Fitting an antibody to an alginate export domain-containing protein

The surface this antibody covered was a stretch of beta strands and neighbouring loops on a bacterial alginate export domain-containing protein, with aromatic side chains scattered among charged and polar ones. The binder was an Fv, the paired variable domains of a heavy chain (HC) and a light chain (LC). Every structure and binding verdict here came from computation, not experiment.

Target sequence: MRDDAGYFANGKLQHDKVDMFGAAFNLLNGSWLLKSELAHFNGLKYTTTQEKEFKRSDVLVGVEYNGIADTLISYDASLRKIHDYDSRLKNEGFGLDENSYQHAFRVTSDFRNATLHANYLISLFGKGLDEGGFQRAWVKYDIADAIYMNVGVVDYIGGSQMFDAISNNDMAFVDVSYSF

Starting antibody: VH: QVQLVQSGAEVKKPGASVKVSCKASGYTFTRAVDSWVRQAPGQGIEWMGWIDPNNGDTNYAQKVQGRVTMTTDRSTSTAYMDLRSLRSDDTAVYYCARMEKPLPLPFLRLRAKNVWGQGTTVTVSS VL: DVVMTQSPLSLPVTLGQPASISCRSSQSLVNVDGNTNLNWFQQRPGQSPRRLIYKASNRDSGVPDRFSGSGSGTDFTLKISRVEAEDVGFYYCMQTLQNPFTFGGGTKVEIK

Antibody residues carry an HC or LC label and are numbered sequentially along each chain, while unlabelled residues belong to the target. Each step changed the working design, meaning the best one so far.

Step 1 combined HC D57E and LC F101Y. HC D57 had formed a salt bridge with K90 while sitting near the like-charged D97, and LC F101, in CDR-L3, had rested against G93 and F94. This form was predicted to grip the target far less tightly. No reliable pose emerged, so neither substitution could be singled out.

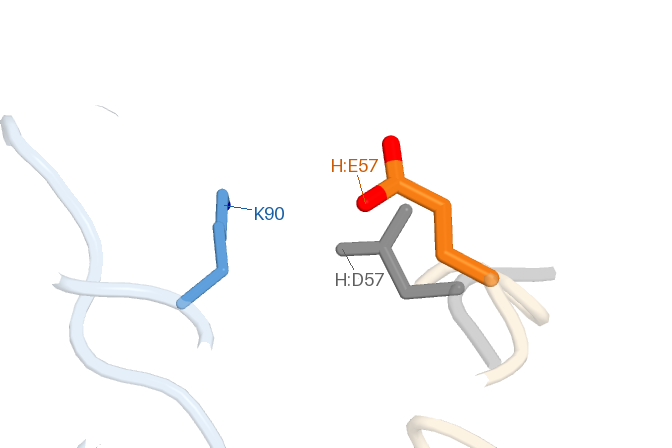
HC D57E beside target K90, overlaid on the earlier pose, with the old side chain gray, the new one orange and the target blue. These views use one predicted model apiece and draw its polar contacts as dashes; the text goes by what most predictions agree on, which may be fewer bonds.

Step 2 tried LC F101L alone, replacing the ring that lay against G93 and F94. It hurt predicted binding. The leucine found no lasting contact, the pose shifted, and LC N99 lost its hydrogen bond to the G93 backbone. A smaller hydrophobic side chain probably could not fill the ring's place.

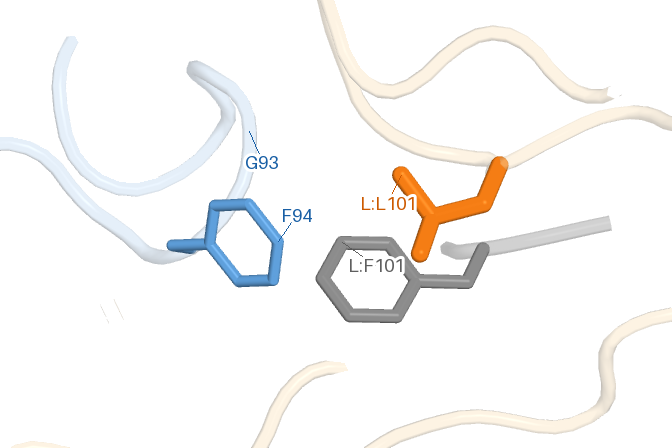
LC F101L beside target G93 and F94.

Step 3 paired LC D33S with LC N99H. The aspartate had made a salt bridge with R56, and the asparagine had hydrogen-bonded to the backbone of N91 and G93. Checked in silico, the pair looked like a large downgrade. The antibody could not be placed with confidence. Losing the charge pair or disturbing the backbone bonds could each have been responsible.

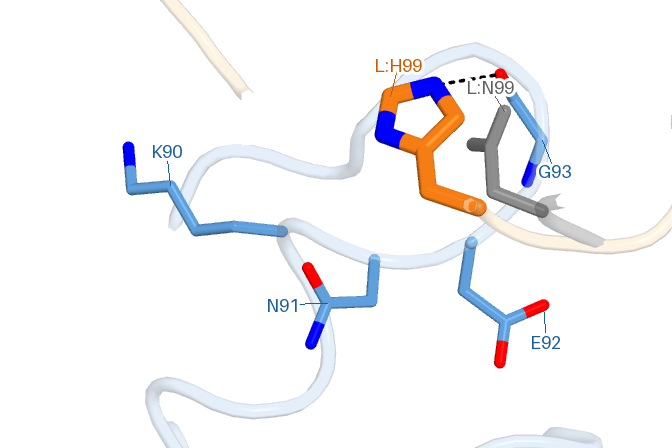
LC N99H near target K90, N91, E92 and G93.

Step 4 changed a CDR-H3 phenylalanine that had no consistent partner on the target. The prediction for HC F107L: essentially no change in binding. In a shifted pose, the leucine met Y7 and Q102, while HC L105 traded Q102 for F8. Contacts seemed to have been rearranged without a net gain, and the starting design stayed.

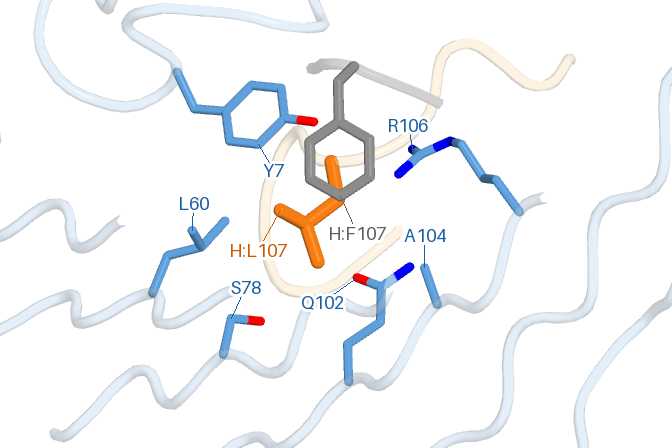
HC F107L among target Y7, L60, S78 and Q102.

Step 5 replaced the same unengaged ring with a small polar group, HC F107S. The variant seemed, in the model, to bind about as strongly as the working design. Serine made no lasting contact either, and LC V32 lost its contact with L44. The ring was apparently contributing little in this design.

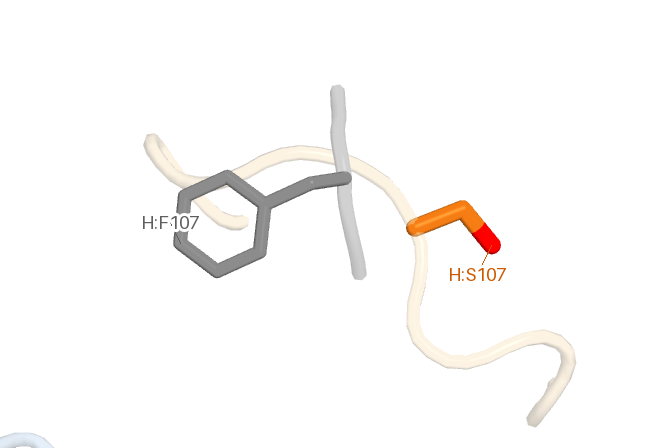
HC F107S, with the earlier binder overlaid on the new pose.

Step 6 brought HC L103D and LC Q98K. The leucine had lain against F125 and F134, while the glutamine had hydrogen-bonded to T47 and touched T48. The computed effect on binding: probable impairment. The aspartate only grazed F125, and the lysine touched both threonines without the hydrogen bond. As the pose shifted, HC P104 left F125 for R80 and S100, and HC L105 lost Q102. A charge beside two aromatic rings was a plausible cost, though the lost hydrogen bond may also have mattered.

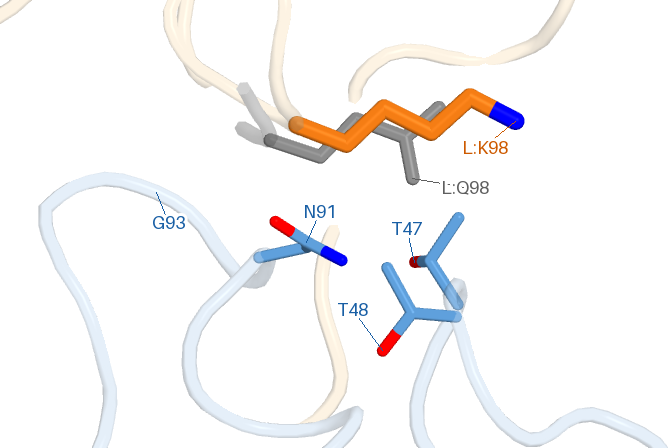
LC Q98K near target T47, T48, N91 and G93.

Step 7 returned to the ring against G93 and F94 with LC F101T. This form was predicted to hold the target far less tightly, and it yielded no trustworthy pose. Together with the leucine result, that suggested this spot needed the broad, flat face of phenylalanine. Tyrosine had also fared badly, but only in company with another substitution.

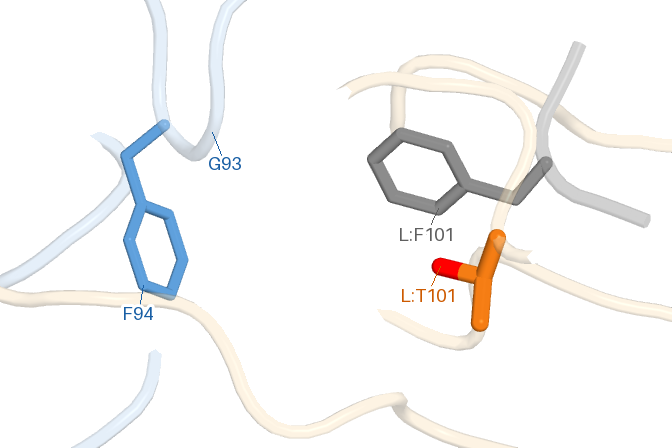
LC F101T beside target G93 and F94.

Step 8 concerned HC T30V, in CDR-H1, where the threonine had hydrogen-bonded to the G133 backbone. It left predicted binding about the same. Valine, similar in shape but lacking the hydroxyl, leaned on Y156 instead, and HC F107 picked up Q102. The new packing may have offset the lost bond.

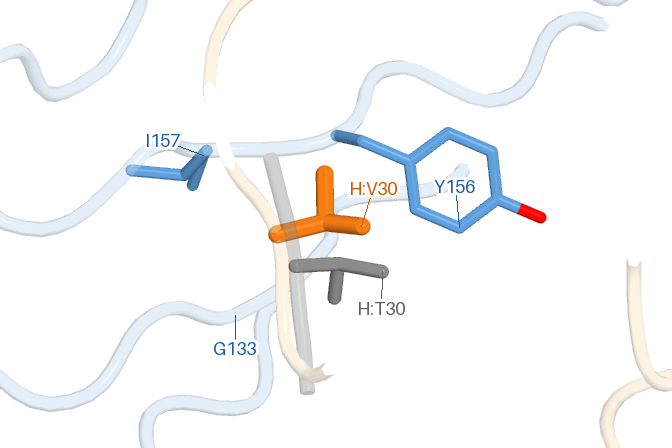
HC T30V near target G133, Y156 and I157.

Step 9 combined HC L103W, at the contact with F125 and F134, and HC F107Q, where the ring had no regular partner. Checked in silico, it looked like a wash. Tryptophan kept both aromatic neighbours, glutamine brushed G6 and Y7, and the pose shifted, with LC V32 losing L44. The aromatic patch seemed to accept extra bulk without rewarding it.

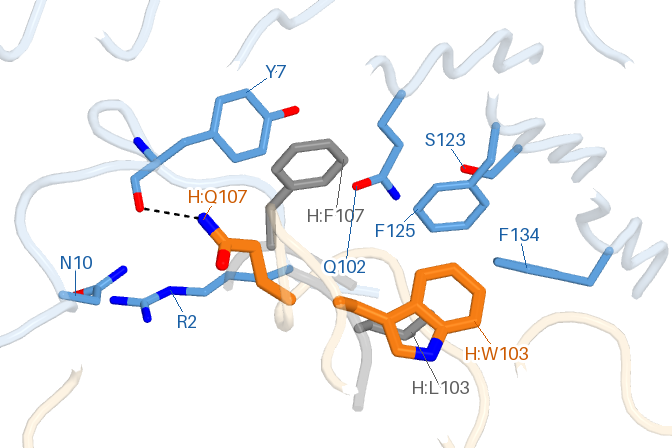
HC L103W and HC F107Q near target Y7, Q102, F125 and F134.

Step 10 enlarged that same unengaged CDR-H3 ring. The prediction for HC F107W: no real change in binding. The tryptophan only skimmed L60, the pose moved, and HC T30 gained a hydrogen bond to the I157 backbone. Size seemed to matter little here, and the working design was still the starting antibody.

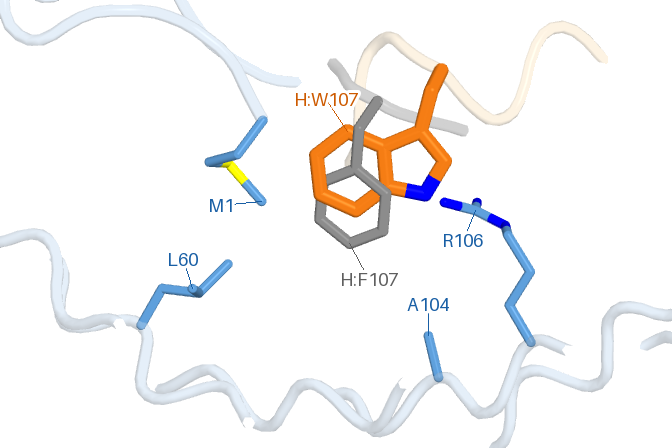
HC F107W near target M1, L60, A104 and R106.

Step 11 introduced HC R31Y and HC L108F. The arginine had rested on F125 and the leucine on F134. In the model, this variant seemed to bind more strongly than the working design, and both substitutions were carried forward. Tyrosine stayed on F125, while phenylalanine reached L121, R136 and W138. HC N54 gained a hydrogen bond to the E131 backbone, and HC L105 lost Q102. Rings probably suited this largely hydrophobic strand surface, although neither substitution was tested alone.

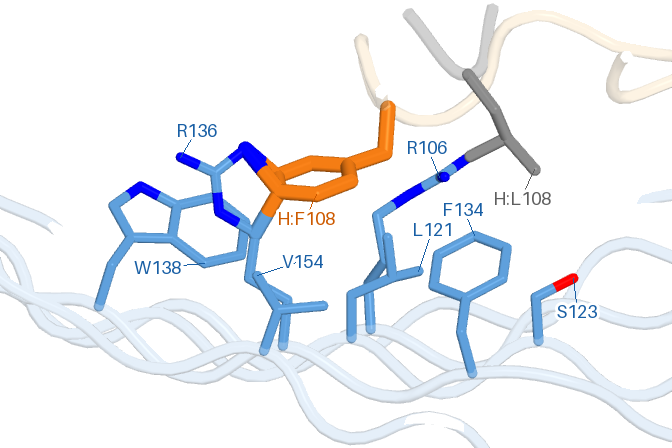
HC L108F among target L121, F134, R136 and W138.

Step 12 made LC V32K in CDR-L1, where the valine had been sitting against Y46. The computed effect on binding: probable impairment, and a large one. There was no dependable pose to inspect. A long, positive side chain may have been a poor fit for a small hydrophobic contact with R56 and R80 nearby.

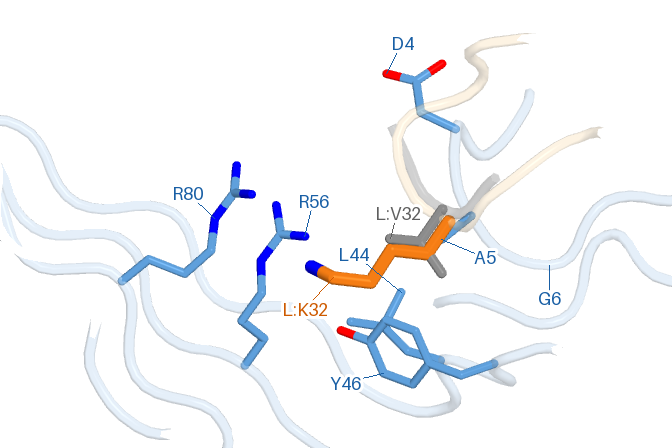
LC V32K overlaid on the earlier pose, near target L44, Y46, R56 and R80.

Step 13 paired HC L110F with LC N99R. The leucine had touched F134 and V154, and the asparagine had lain against N91, joined backbone to backbone. This form was predicted to grip far less tightly. Arginine kept the N91 contacts and added hydrogen bonds to the backbone of K90, G93 and F94, while phenylalanine moved to Y156 and HC L105 regained Q102. However, the pose shifted, HC T30 lost G133 and I157, and HC Y31 lost F125. The local gains may have come at the expense of CDR-H1's hold, with either substitution a possible cause.

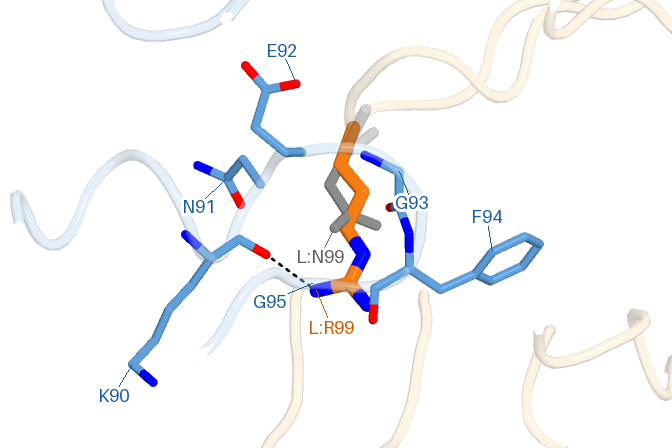
LC N99R beside target K90, N91, G93 and F94.

Step 14 turned to HC F29E, at a CDR-H1 ring that had only brushed Y156. It made no appreciable difference to predicted binding. Glutamate settled against Y156, and the LC N31 backbone gained a hydrogen bond to Q14. With so light an original contact, there was probably little to lose.

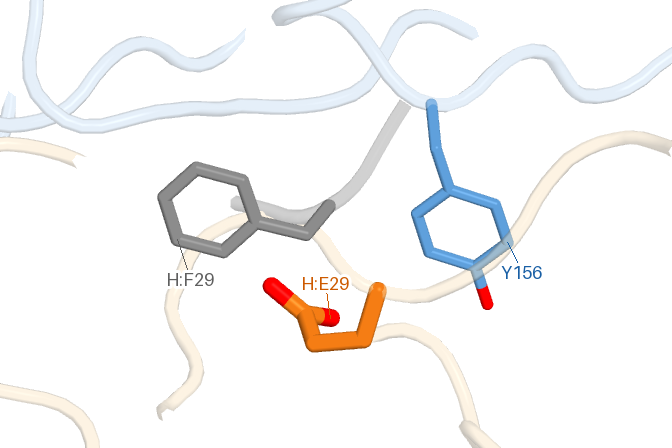
HC F29E beside target Y156, with the earlier binder overlaid on the new pose.

Step 15 tried HC Y27R and HC N54R. The tyrosine had touched Y156, A165 and M171, and the asparagine had hydrogen-bonded to the E131 backbone. Checked in silico, the pair came out about even and was not kept. HC R27 formed a salt bridge with D155, HC R54 with D97 and E131, and HC D57 with K90. HC F29 gained F125 and G133, but HC T30 lost G133 and I157, and HC P104 lost F125. Those losses, plus the cost of stripping water from charges, may have cancelled the gains.

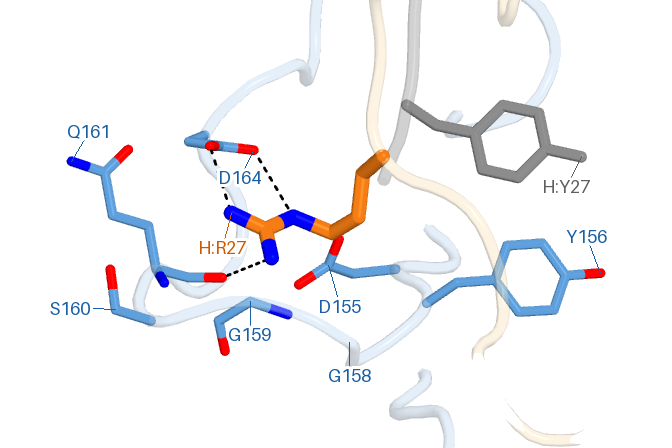
HC Y27R near target D155, Y156 and D164.

Step 16 changed a CDR-H3 leucine that had been touching S78. The prediction for HC L105F: a better binder, which became the working design. The ring kept S78 and reached Y7, F8, D58, L79, R80 and Q102, and the residue's backbone hydrogen-bonded to Q102. HC F108 also gained S123, while HC F107 lost A104. Phenylalanine probably filled space that leucine had left open, and here the credit belonged to a single substitution.

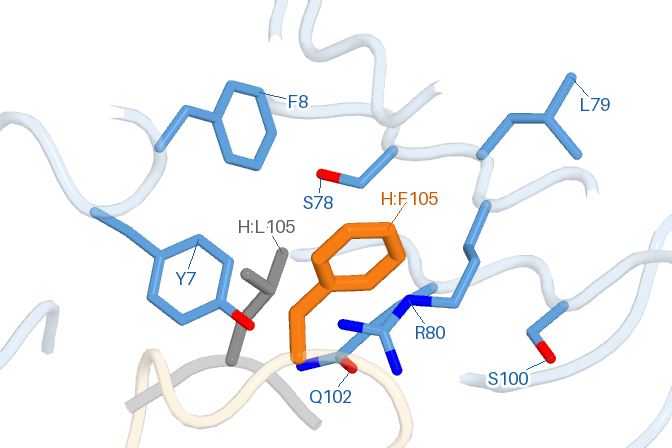
HC L105F among target Y7, F8, S78, R80 and Q102.

Step 17 combined HC L103P and LC L97I. The HC leucine had rested on F125, while the LC leucine had touched T47 and bonded backbone to backbone with G93. The modelled variant seemed to bind about as strongly as the working design, which stayed. All those contacts survived, and HC L110 gained Y156. Both replacements were nonpolar, which probably let them do the same jobs.

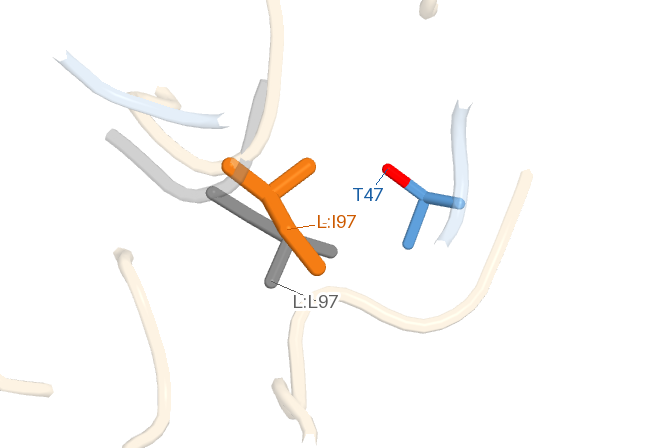
LC L97I beside target T47.

The best design overall came from step 16 and carried HC R31Y, HC L105F and HC L108F. It was predicted to bind better than the starting antibody, with moderate confidence in the modelled interface.

Final antibody: VH: QVQLVQSGAEVKKPGASVKVSCKASGYTFTYAVDSWVRQAPGQGIEWMGWIDPNNGDTNYAQKVQGRVTMTTDRSTSTAYMDLRSLRSDDTAVYYCARMEKPLPFPFFRLRAKNVWGQGTTVTVSS VL: DVVMTQSPLSLPVTLGQPASISCRSSQSLVNVDGNTNLNWFQQRPGQSPRRLIYKASNRDSGVPDRFSGSGSGTDFTLKISRVEAEDVGFYYCMQTLQNPFTFGGGTKVEIK

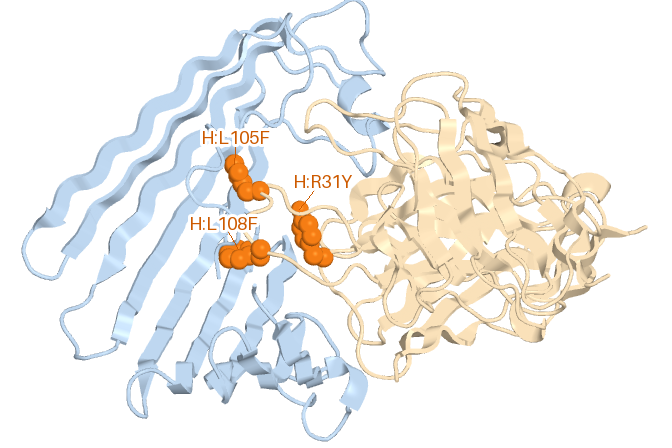
The whole final complex, with the target pale blue, the binder pale orange and the side chains changed from the start as orange spheres.

Against this target, the predictions favored aromatic side chains on the strand surface. The clearest case was HC F105, lodged among Y7, F8, R80 and Q102. HC Y31 on F125 and HC F108 near L121 and F134 were supported as a pair. HC position 103 accepted leucine, tryptophan or proline against F125, whereas the variant with aspartate there did worse. HC position 107 tolerated varied side chains in the starting design, although its phenylalanine touched Y7, L60 and S78 in the final one.

The predictions also favored preserving the cluster around F94, formed by HC V33, HC W50, HC M99, HC K101, HC P102, LC T96 and LC F101. Nearby, they favored keeping the small hydrophobic LC V32 on Y46 and, on the weaker evidence of paired substitutions, the acidic LC D33 at R56 and the compact, polar LC N99 at N91. They argued against shrinking LC F101, putting charges on the hydrophobic contacts at Y46 and F125, and counting on extra hydrogen bonds or salt bridges when existing contacts were lost in exchange.